The target is a YraN family protein from Vampirovibrio.

Target sequence: MSQAGNQTGHRGEQIAQLFLRQKGFRIEALNWRWGKNGEIDLVVFHPEVKLLAFVEVKTRKSLAQGSPQEAVDQKKIHQILSLAEAYLSTHPVSADVSIRFDVIAIYFPGGAQPANITHIESAFTSNDA

Starting antibody Fv, numbered sequentially along each chain: VH: EVKLLESGPGLVAPSESLSITCTISGFSLEEDDVSWIRQPPGKGLEWLGVIDEKGKKYFNSLFKSRLSITRDNSKSQVFLEMDSLQTDDTAMYYCAKSIEWTLIDYWGQGTSVTVSS VL: EIVMTQSPKFMSTSIGDRVNITCKATQNVDFKLTWYQQKPGQSPQALIFLAFLRATGVPARFTGSGSGTDFTLTINNVKSEDLADYFCLQSENNRATFGSGTKLEIK

Predicted complex (target, then binder):
């Protein structure tokens, strides 16, 4: 599986990183992998709120509210939850740190120029799996 | 709270050197970058250079031969030195915090430097 | 060495107007362009990152567009507090260049 040839997806991940850093998050891991189980696009930590977020980055062609492209399917939710569990077992956090699963959707009309970014906080929880 | 404060000489004679200290708080020099910018009176902004979180330096090619940027992480200080000043080097000098791709998010208040014979 | 040409250099406008300020780069800078506002007597403040992304607290009437070599800052429904100098900044290849600036005055 190669992500090197997807320039729009790579640009989306770069934009998401800068967006989150501007909001006070620090990047803890980028494209974090565990064995053959896939990857988490971003793991970020906000020190003031003591929040660790696992972030899925999506590129999309629509700005419609509630767009299906902003939803994370059940298979991906299970994958992300499994990877997050592995991350936490190898990177323990103190008990006062909250865990959250977010989606960042970036709109690329025509595929080249980014035009909008949507940050969906708490896009799913372990109950959604 | 992120803060940057410039401290410089105020007045410098032509052909002399300039040294400005930027003292920072609210972030680590090992996490974010510090850029230097100047603004001549009544004119636009000129980017001078940056020192990144790993201590690597990048300079505006127009000024590179005259500039030095260094830091002392233990004192939370970044230093700008410029040689061979002329009267057109008179400007407000700023240090600024940036993240990747020179995304400057916090500016110091600036320190005025006058180059006069 | 990338040169940023900003226009206009000076603009006088009325409250409620729509204003466009442009920056042109001599080389492709992708989306790595930031817009700054500098009010009289103040340090600059970021308006738009990455050509399109509004900084926190910036009103929606400020929008950015463009990529590559041509970029536009649009101010819709100009207000008296928008009296300022405006600058673009490109940041390709770990270097940066400011545009020459646009002075916006309100009639």
């Amino acid at each position: 599986m190669s992500q090197a040839g997807n320039q729009t997806g790579h640009r989306g991940e770069q934009i998401a990183q800068l967006f989150l850093r501007q909001k006070g998050f620090r990047i803890e891991a980028l494209n974090w992998r565990w064995g053959k189980n896939g990857e988490i696009d971003l793991v970020v930590f906000h020190p003031e709120v003591k929040l660790l977020a696992f972030v899925e980055v999506k590129t999309r062609k629509s700005l419609a509210q509630g767009s299906p492209q902003e939803a994370v399917d059940q298979k991906k939710i299970h994958q992300i939850l499994s990877l997050a569990e592995a991350y936490l077992s190898t990177h323990p956090v103190s008990a006062d740190v909250s865990i959250r699963f977010d989606v960042i959707a970036i709109y690329f009309p025509g595929g080249a120029q980014p035009a909008n970014i949507t940050h969906i906080e708490s896009a799913f929880t372990s109950n959604d799996a | 709270e992120v803060k940057l404060l410039e401290s410089g000489p105020g007045l410098v004679a032509p052909s002399e050197s300039l040294s400005i200290t930027c003292t920072i708080s609210g972030f680590s020099l090992e996490e974010d970058d510090v850029s230097w910018i100047r603004q001549p009176p009544g004119k636009g902004l000129e980017w001078l250079g940056v020192i990144d979180e790993k201590g690597k330096k990048y300079f505006n090619s127009l000024f590179k031969s005259r500039l030095s940027i260094t830091r002392d992480n233990s004192k939370s200080q970044v230093f700008l030195e410029m040689d061979s000043l002329q009267t057109d080097d008179t400007a407000m000098y700023y240090c600024a915090k940036s993240i990747e791709w020179t995304l400057i998010d916090y500016w110091g208040q600036g320190t005025s430097v006058t180059v006069s014979s | 060495e990338i040169v940023m040409t900003q226009s206009p250099k000076f603009m006088s406008t009325s409250i409620g107007d729509r204003v466009n300020i442009t920056c042109k780069a001599t080389q492709n800078v992708d989306f790595k362009l930031t817009w700054y506002q500098q009010k009289p007597g103040q340090s600059p403040q970021a308006l738009i990152f990455l050509a399109f992304l509004r900084a926190t607290g910036v009103p929606a009437r400020f929008t950015g567009s463009g990529s590559g070599t041509d970029f536009t800052l649009t101010i819709n429904n100009v207000k008296s507090e928008d009296l300022a100098d405006y600058f673009c900044l490109q940041s390709e290849n770990n270097r940066a260049t400011f545009g020459s600036g646009t002075k916006l005055e309100i009639k």

All structures and shifts in binding described here are computed, not measured.

## Step 1: VH 103, VL 53 and 56

What do VH L103R, VL L53W and VL T56V do to the starting design?

Prediction: Modelled affinity falls sharply, and the start remains the template, the best design so far. VL Leu53 rested against target Phe19, while VH Leu103 and VL Thr56 grazed target Leu18 and Gln22. The variant cannot be placed reliably, so crowding by the larger side chains is only a guess.

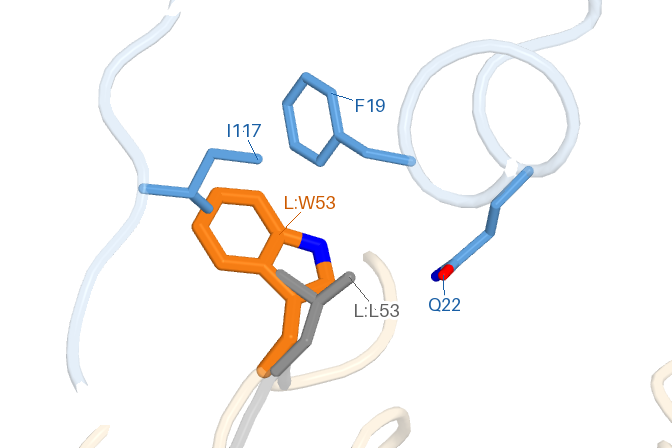
VL L53W near target Phe19, Gln22 and Ile117, overlaid on the earlier pose, with the old side chain gray, the new one orange and the target blue. Each close-up shows one of several predicted models, with close polar atoms joined by dashes; some don't hold up in repeat predictions, and the text doesn't count them.

## Step 2: VH 31 and 100, VL 52

How do VH E31D, VH E100I and VL F52Y fare?

Prediction: A much weaker binder is expected, with no dependable pose. VH Glu31 and Glu100 formed salt bridges with target Arg26 and Arg21, and VL Phe52 lay against target Ile15 and Ala115 through Ile117. Shortening one acid and removing the other may be the cost.

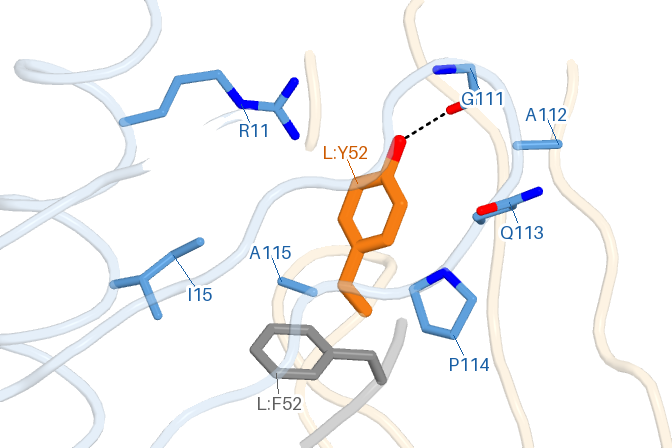
VL F52Y beside target Ile15, Pro114 and Ala115.

## Step 3: VH 101, VL 31 and 96

What follows from VH W101G, VL F31I and VL A96P?

Prediction: Computed affinity rises, and all three swaps enter the template. VL Ile31 keeps phenylalanine's contacts with target Arg11 and Ile15 and adds Phe108, suggesting that a branched hydrophobe suits this patch. VH Gly101 brushes target Met1, where tryptophan had no lasting contact, and VL 96 stays off the target.

Elsewhere, VL Arg54 and Thr56 gain backbone hydrogen bonds to target Gln22, while VH Glu31 loses its salt bridge. No single swap can take the credit.

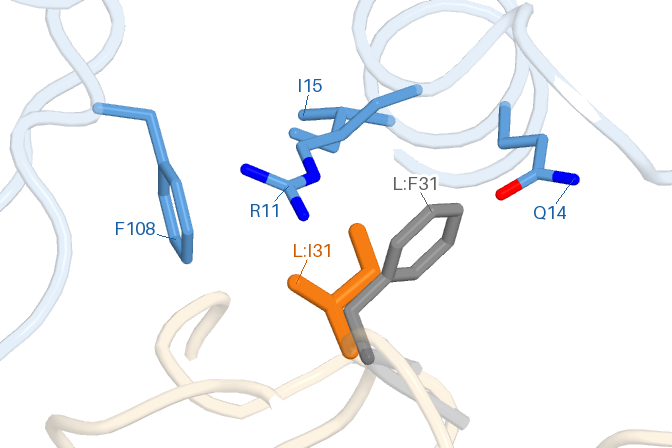
VL F31I near target Arg11, Ile15 and Phe108, with the old binder overlaid on the new pose.

## Step 4: VH 103, VL 32 and 55

What happens with VH L103I, VL K32T and VL A55Q?

Prediction: The variant is expected to bind more weakly and is set aside. VL Gln55 hydrogen-bonds to target Gln22, which alanine only grazed, but the VL Thr56 backbone bond to that residue disappears, perhaps a poor trade. VH 103 loses its light touch on target Leu18, and VL 32 skims target Arg11 instead of Gln14.

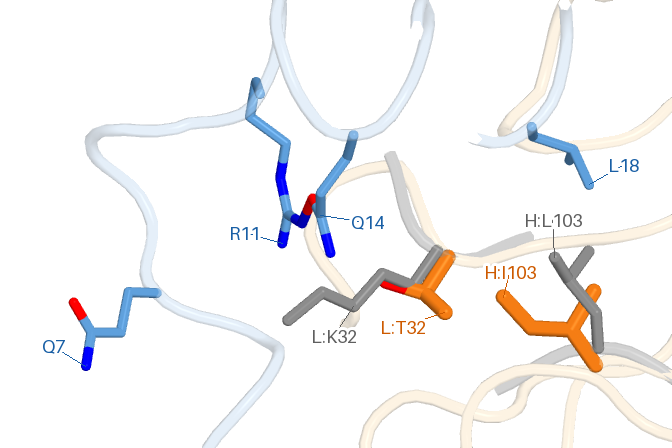
VL K32T and VH L103I near target Arg11, Gln14 and Leu18.

## Step 5: VH 58

What does VH Y58S do alone?

Prediction: Modelled affinity holds about level, and the template keeps tyrosine. Serine gives up both packing against target Met1 and a hydrogen bond to its backbone, so these contacts at the chain's tip appear to add little.

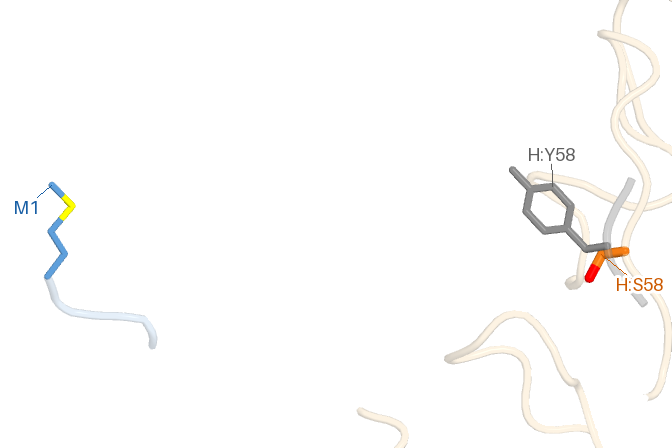
VH Y58S beside target Met1.

## Step 6: VH 99, 100 and 103

How does binding respond to VH I99L, E100D and L103V?

Prediction: Computed affinity falls, so the template stands. VH Ile99 pressed against target Arg21, whereas leucine only skims Arg21 and Leu18. The shorter VH Asp100 and Val103 lose faint contacts with target Met1 and Leu18. Shape and reach seem to matter even when chemistry is conserved.

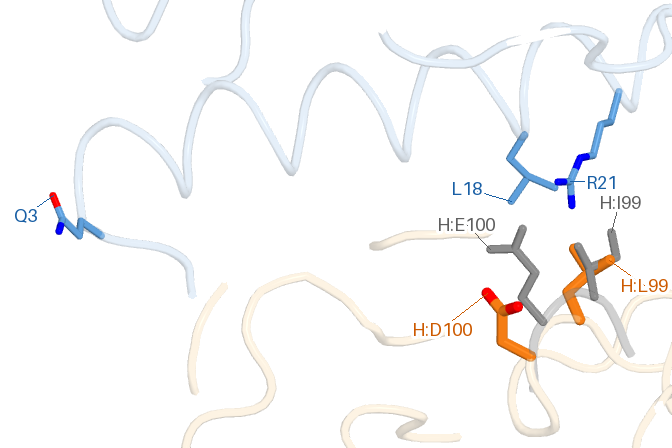
VH E100D and I99L near target Gln3, Leu18 and Arg21.

## Step 7: VH 34

What comes of VH V34I?

Prediction: A weaker binder is expected, and valine stays. Neither side chain holds a target contact, yet the salt bridge from VH Asp32 to target Arg21 is lost. The added bulk may nudge CDR-H1 from within.

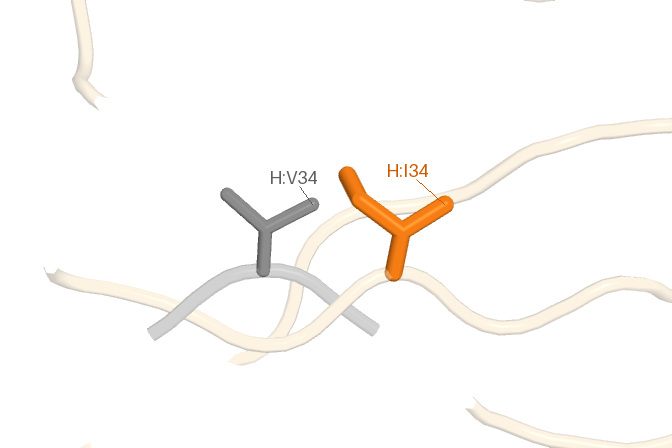
VH V34I, with no target residue near enough to draw.

## Step 8: VH 54, VL 53 and 55

Where do VH K54T, VL L53E and VL A55N lead?

Prediction: Modelled affinity drops, and none is kept. VL Leu53 covered target Leu18 and Phe19, but glutamate retains only Phe19, and its charge probably suits this oily patch poorly. The pose shifts, costing packing at VL Ile31, Phe49 and Leu50. Two regained VH salt bridges and a hydrogen bond from VL Asn55 to target Gln22 do not compensate. VH 54 remains out of contact.

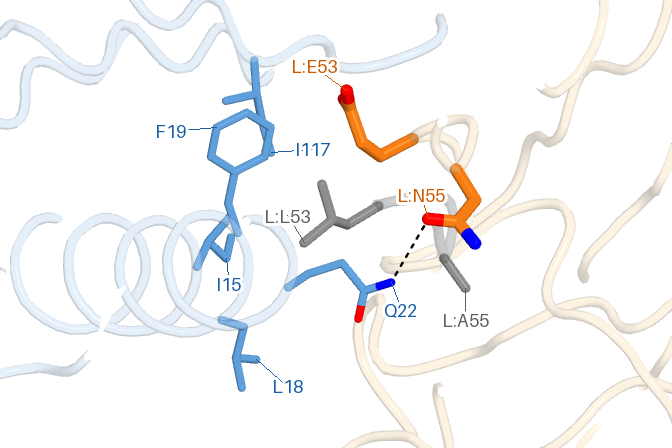
VL L53E and A55N near target Leu18, Phe19 and Gln22.

## Step 9: VH 32, VL 49 and 53

What about VH D32N, VL F49Y and VL L53V?

Prediction: Computed affinity falls steeply, leaving the template unchanged. Asparagine lacks the charge that paired VH Asp32 with target Arg21. The VL swaps add a hydroxyl to one side chain and shorten another, both of which lay against target Leu18. Without a trustworthy pose, the cause is unsettled.

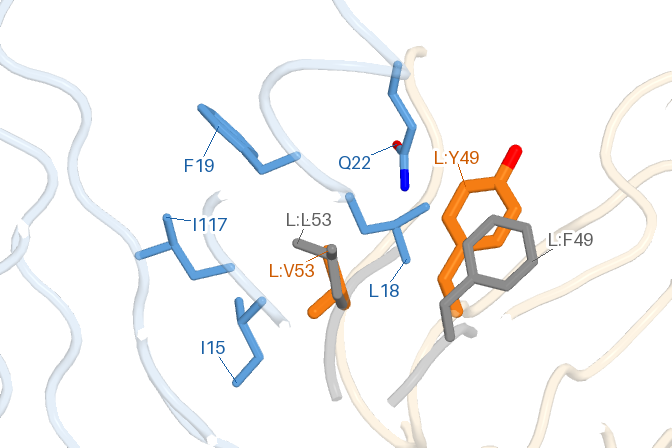
VL L53V and F49Y near target Leu18, Phe19 and Gln22.

## Step 10: VH 99, VL 30 and 93

How do VH I99F, VL D30L and VL N93G turn out?

Prediction: This is expected to be a far weaker binder, with no reliable placement, and it is dropped. Leucine cannot replace the salt bridge from VL Asp30 to target Arg11, and a ring may fit poorly where VH Ile99 met target Arg21. VL Asn93 had only grazed target Met1.

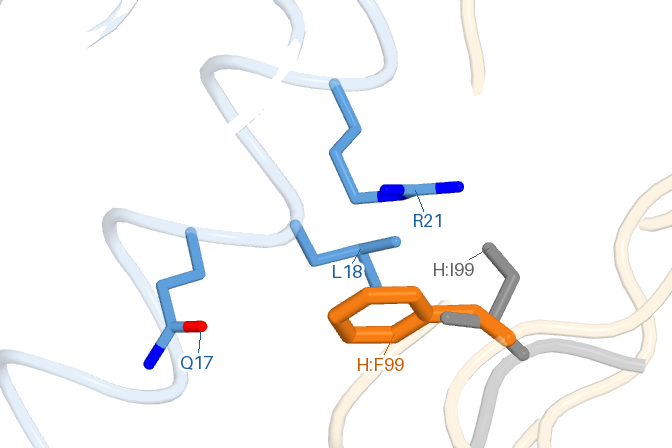
VH I99F near target Gln17, Leu18 and Arg21.

## Step 11: VH 32, VL 49 and 54

What is the effect of VH D32L, VL F49V and VL R54I?

Prediction: Modelled affinity falls a long way, and the template holds. The swaps remove the VH acid facing target Arg21 and the VL ring covering target Leu18 and Gln22. VL Arg54 bonded to target Gln22 through its backbone, which isoleucine could also do, but the new pose is too uncertain to tell.

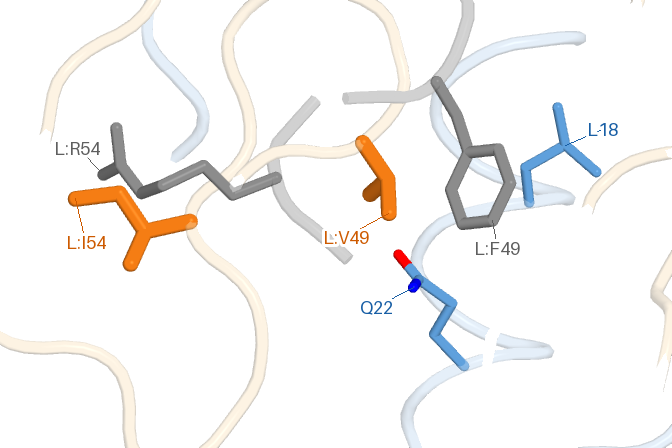
VL F49V and R54I beside target Leu18 and Gln22.

## Step 12: VH 54 and 101, VL 49

What if VL F49V comes with VH K54L and G101L?

Prediction: Weaker binding is expected, so nothing carries forward. VL Val49 still meets target Leu18 but loses Gln22, probably for lack of phenylalanine's reach. Neither new VH leucine finds a steady partner, and VH 101 no longer brushes target Met1.

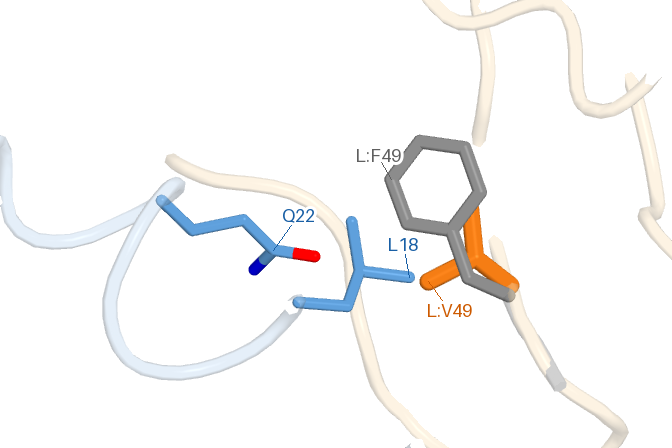
VL F49V beside target Leu18 and Gln22.

## Step 13: VH 100, VL 55 and 56

What do VH E100N, VL A55N and VL T56S bring?

Prediction: Computed affinity falls heavily, and the swaps are discarded. VL 56 loses its backbone hydrogen bond to target Gln22, which VL 55 still only grazes. VH 100 loses its charge and a faint contact with target Met1. These modest changes do not fully explain so large a drop.

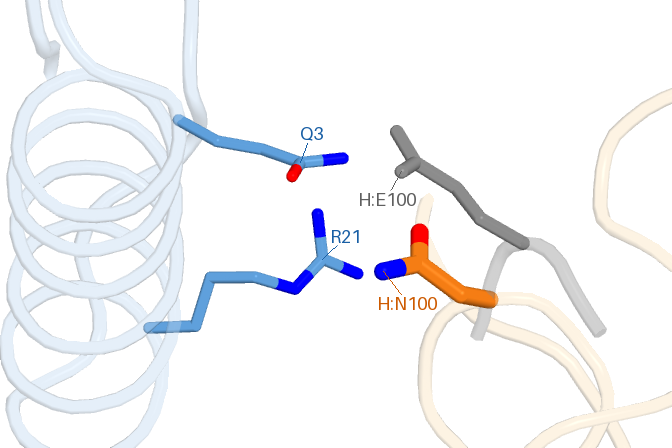
VH E100N near target Gln3 and Arg21.

## Step 14: VH 33, 53 and 102

How does the template take VH D33Y, E53D and T102V?

Prediction: The result is expected to be a weaker binder and is not kept. VH Val102 reaches target Leu18, unlike threonine, while VH Tyr33 and Asp53 make no steady contact. VH Glu100 gains target Arg21 and VL Leu53 gains target Ile117. However, VL Arg54 and Thr56 both lose their backbone bonds to target Gln22, which may outweigh those gains.

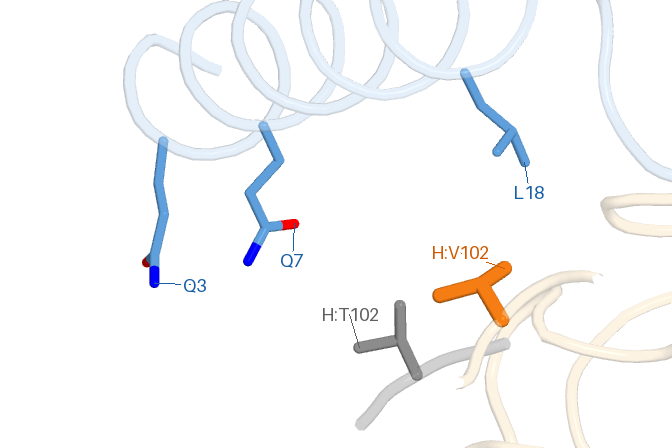
VH T102V near target Gln3, Gln7 and Leu18.

## Step 15: VH 32 and 52, VL 56

What results from VH D32F, VH D52R and VL T56A?

Prediction: Modelled affinity declines, and the template stays. Each position loses a polar link to the target: the VH 32 salt bridge to Arg21, the VH 52 hydrogen bond to Met1 and the VL 56 backbone bond to Gln22. The binder shifts and finds other contacts, but sheds packing at VL Ile31 and Phe49.

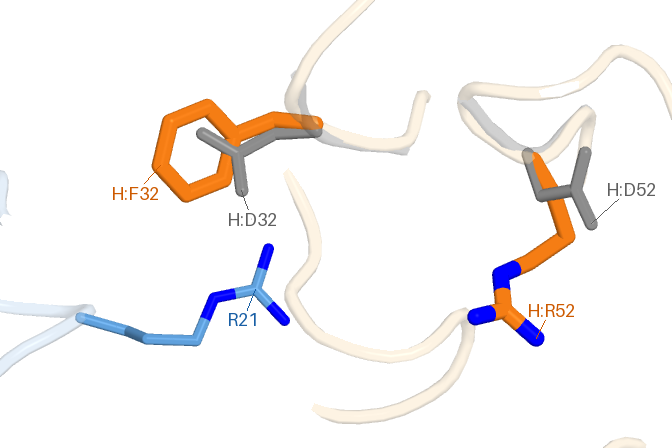
VH D32F and D52R with target Arg21, the old binder overlaid on the new pose.

## Step 16: VL 52, 94 and 95

What happens with VL F52Y, N94K and R95P?

Prediction: A stronger binder is expected, and it becomes the template. VL Tyr52 keeps an aromatic ring against target Ile15, Phe108 and Ala115, trading Asn116 for Pro114. As the pose shifts, VL Leu53 reaches target Ile117 and VL Thr63 meets target Pro114, while VL Ile31 and Gly66 release target Phe108 and Gly111.

VL Lys94 and Pro95 have no steady target contact but might reshape their loop. VL F52Y also featured in step 2, so tyrosine alone guarantees no gain.

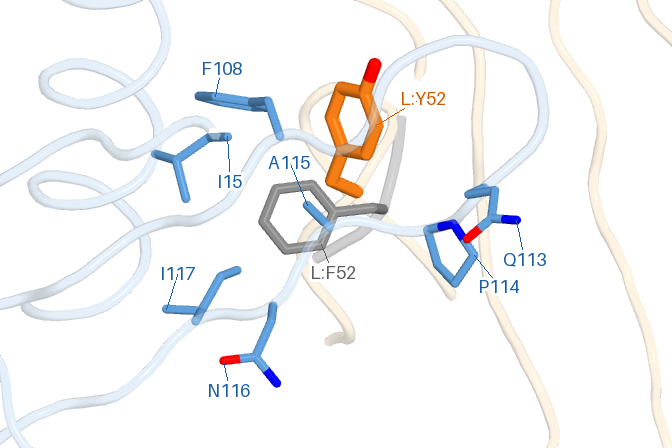
VL F52Y among target Ile15, Phe108, Pro114 and Ala115.

## Step 17: VH 102

What does VH T102P do alone?

Prediction: Computed affinity rises, and proline joins the template. Neither residue holds a target contact, so proline probably acts by constraining CDR-H3. VH Ile99 gains target Leu18, and VH Glu100 takes over the salt bridge to target Arg21 from VH Asp32. A repulsive approach of VH Lys97 to that arginine also disappears, though VL Thr56 loses a hydrogen bond to target Gln22.

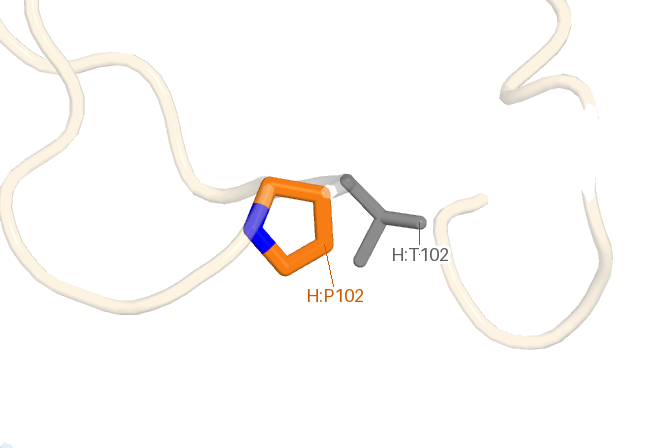
VH T102P, with no target residue close enough to show.

## What does this target want from a binder?

The best design carries VH W101G and T102P with VL F31I, F52Y, N94K, R95P and A96P. Its predicted affinity is far above that of the start, and its interface is modelled with confidence.

Final sequences: VH: EVKLLESGPGLVAPSESLSITCTISGFSLEEDDVSWIRQPPGKGLEWLGVIDEKGKKYFNSLFKSRLSITRDNSKSQVFLEMDSLQTDDTAMYYCAKSIEGPLIDYWGQGTSVTVSS VL: EIVMTQSPKFMSTSIGDRVNITCKATQNVDIKLTWYQQKPGQSPQALIFLAYLRATGVPARFTGSGSGTDFTLTINNVKSEDLADYFCLQSENKPPTFGSGTKLEIK

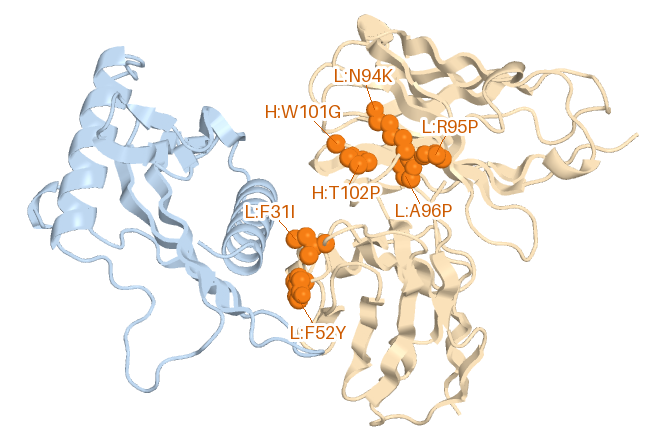
The whole final complex, with the target pale blue, the binder pale orange and the changed side chains as orange spheres.

The predictions favor hydrophobic cover for the target's helical Ile15, Leu18 and Phe19. It comes from aliphatic VL Ile31, Leu50 and Leu53 and VH Ile99, with aromatic rings at VL 49 and 52. VL Tyr52, Thr63 and Ser65 extend the interface onto the target loop from Ala112 to Ala115.

Around this patch, they favor acids at VL 30 and VH 100, facing target Arg11 and Arg21, and backbone hydrogen bonds from VL 54 and 56 to target Gln22. Proline at VH 102, the only gain traced to a single swap, appears to help position its neighbors.

They argue against a charge at VL 53, a smaller side chain at VL 49, extra bulk at VH 34, removing the acids that pair with target Arg11 and Arg21, and disturbing the VL backbone bonds to target Gln22. Most of these cautions are inferred from swaps made in groups.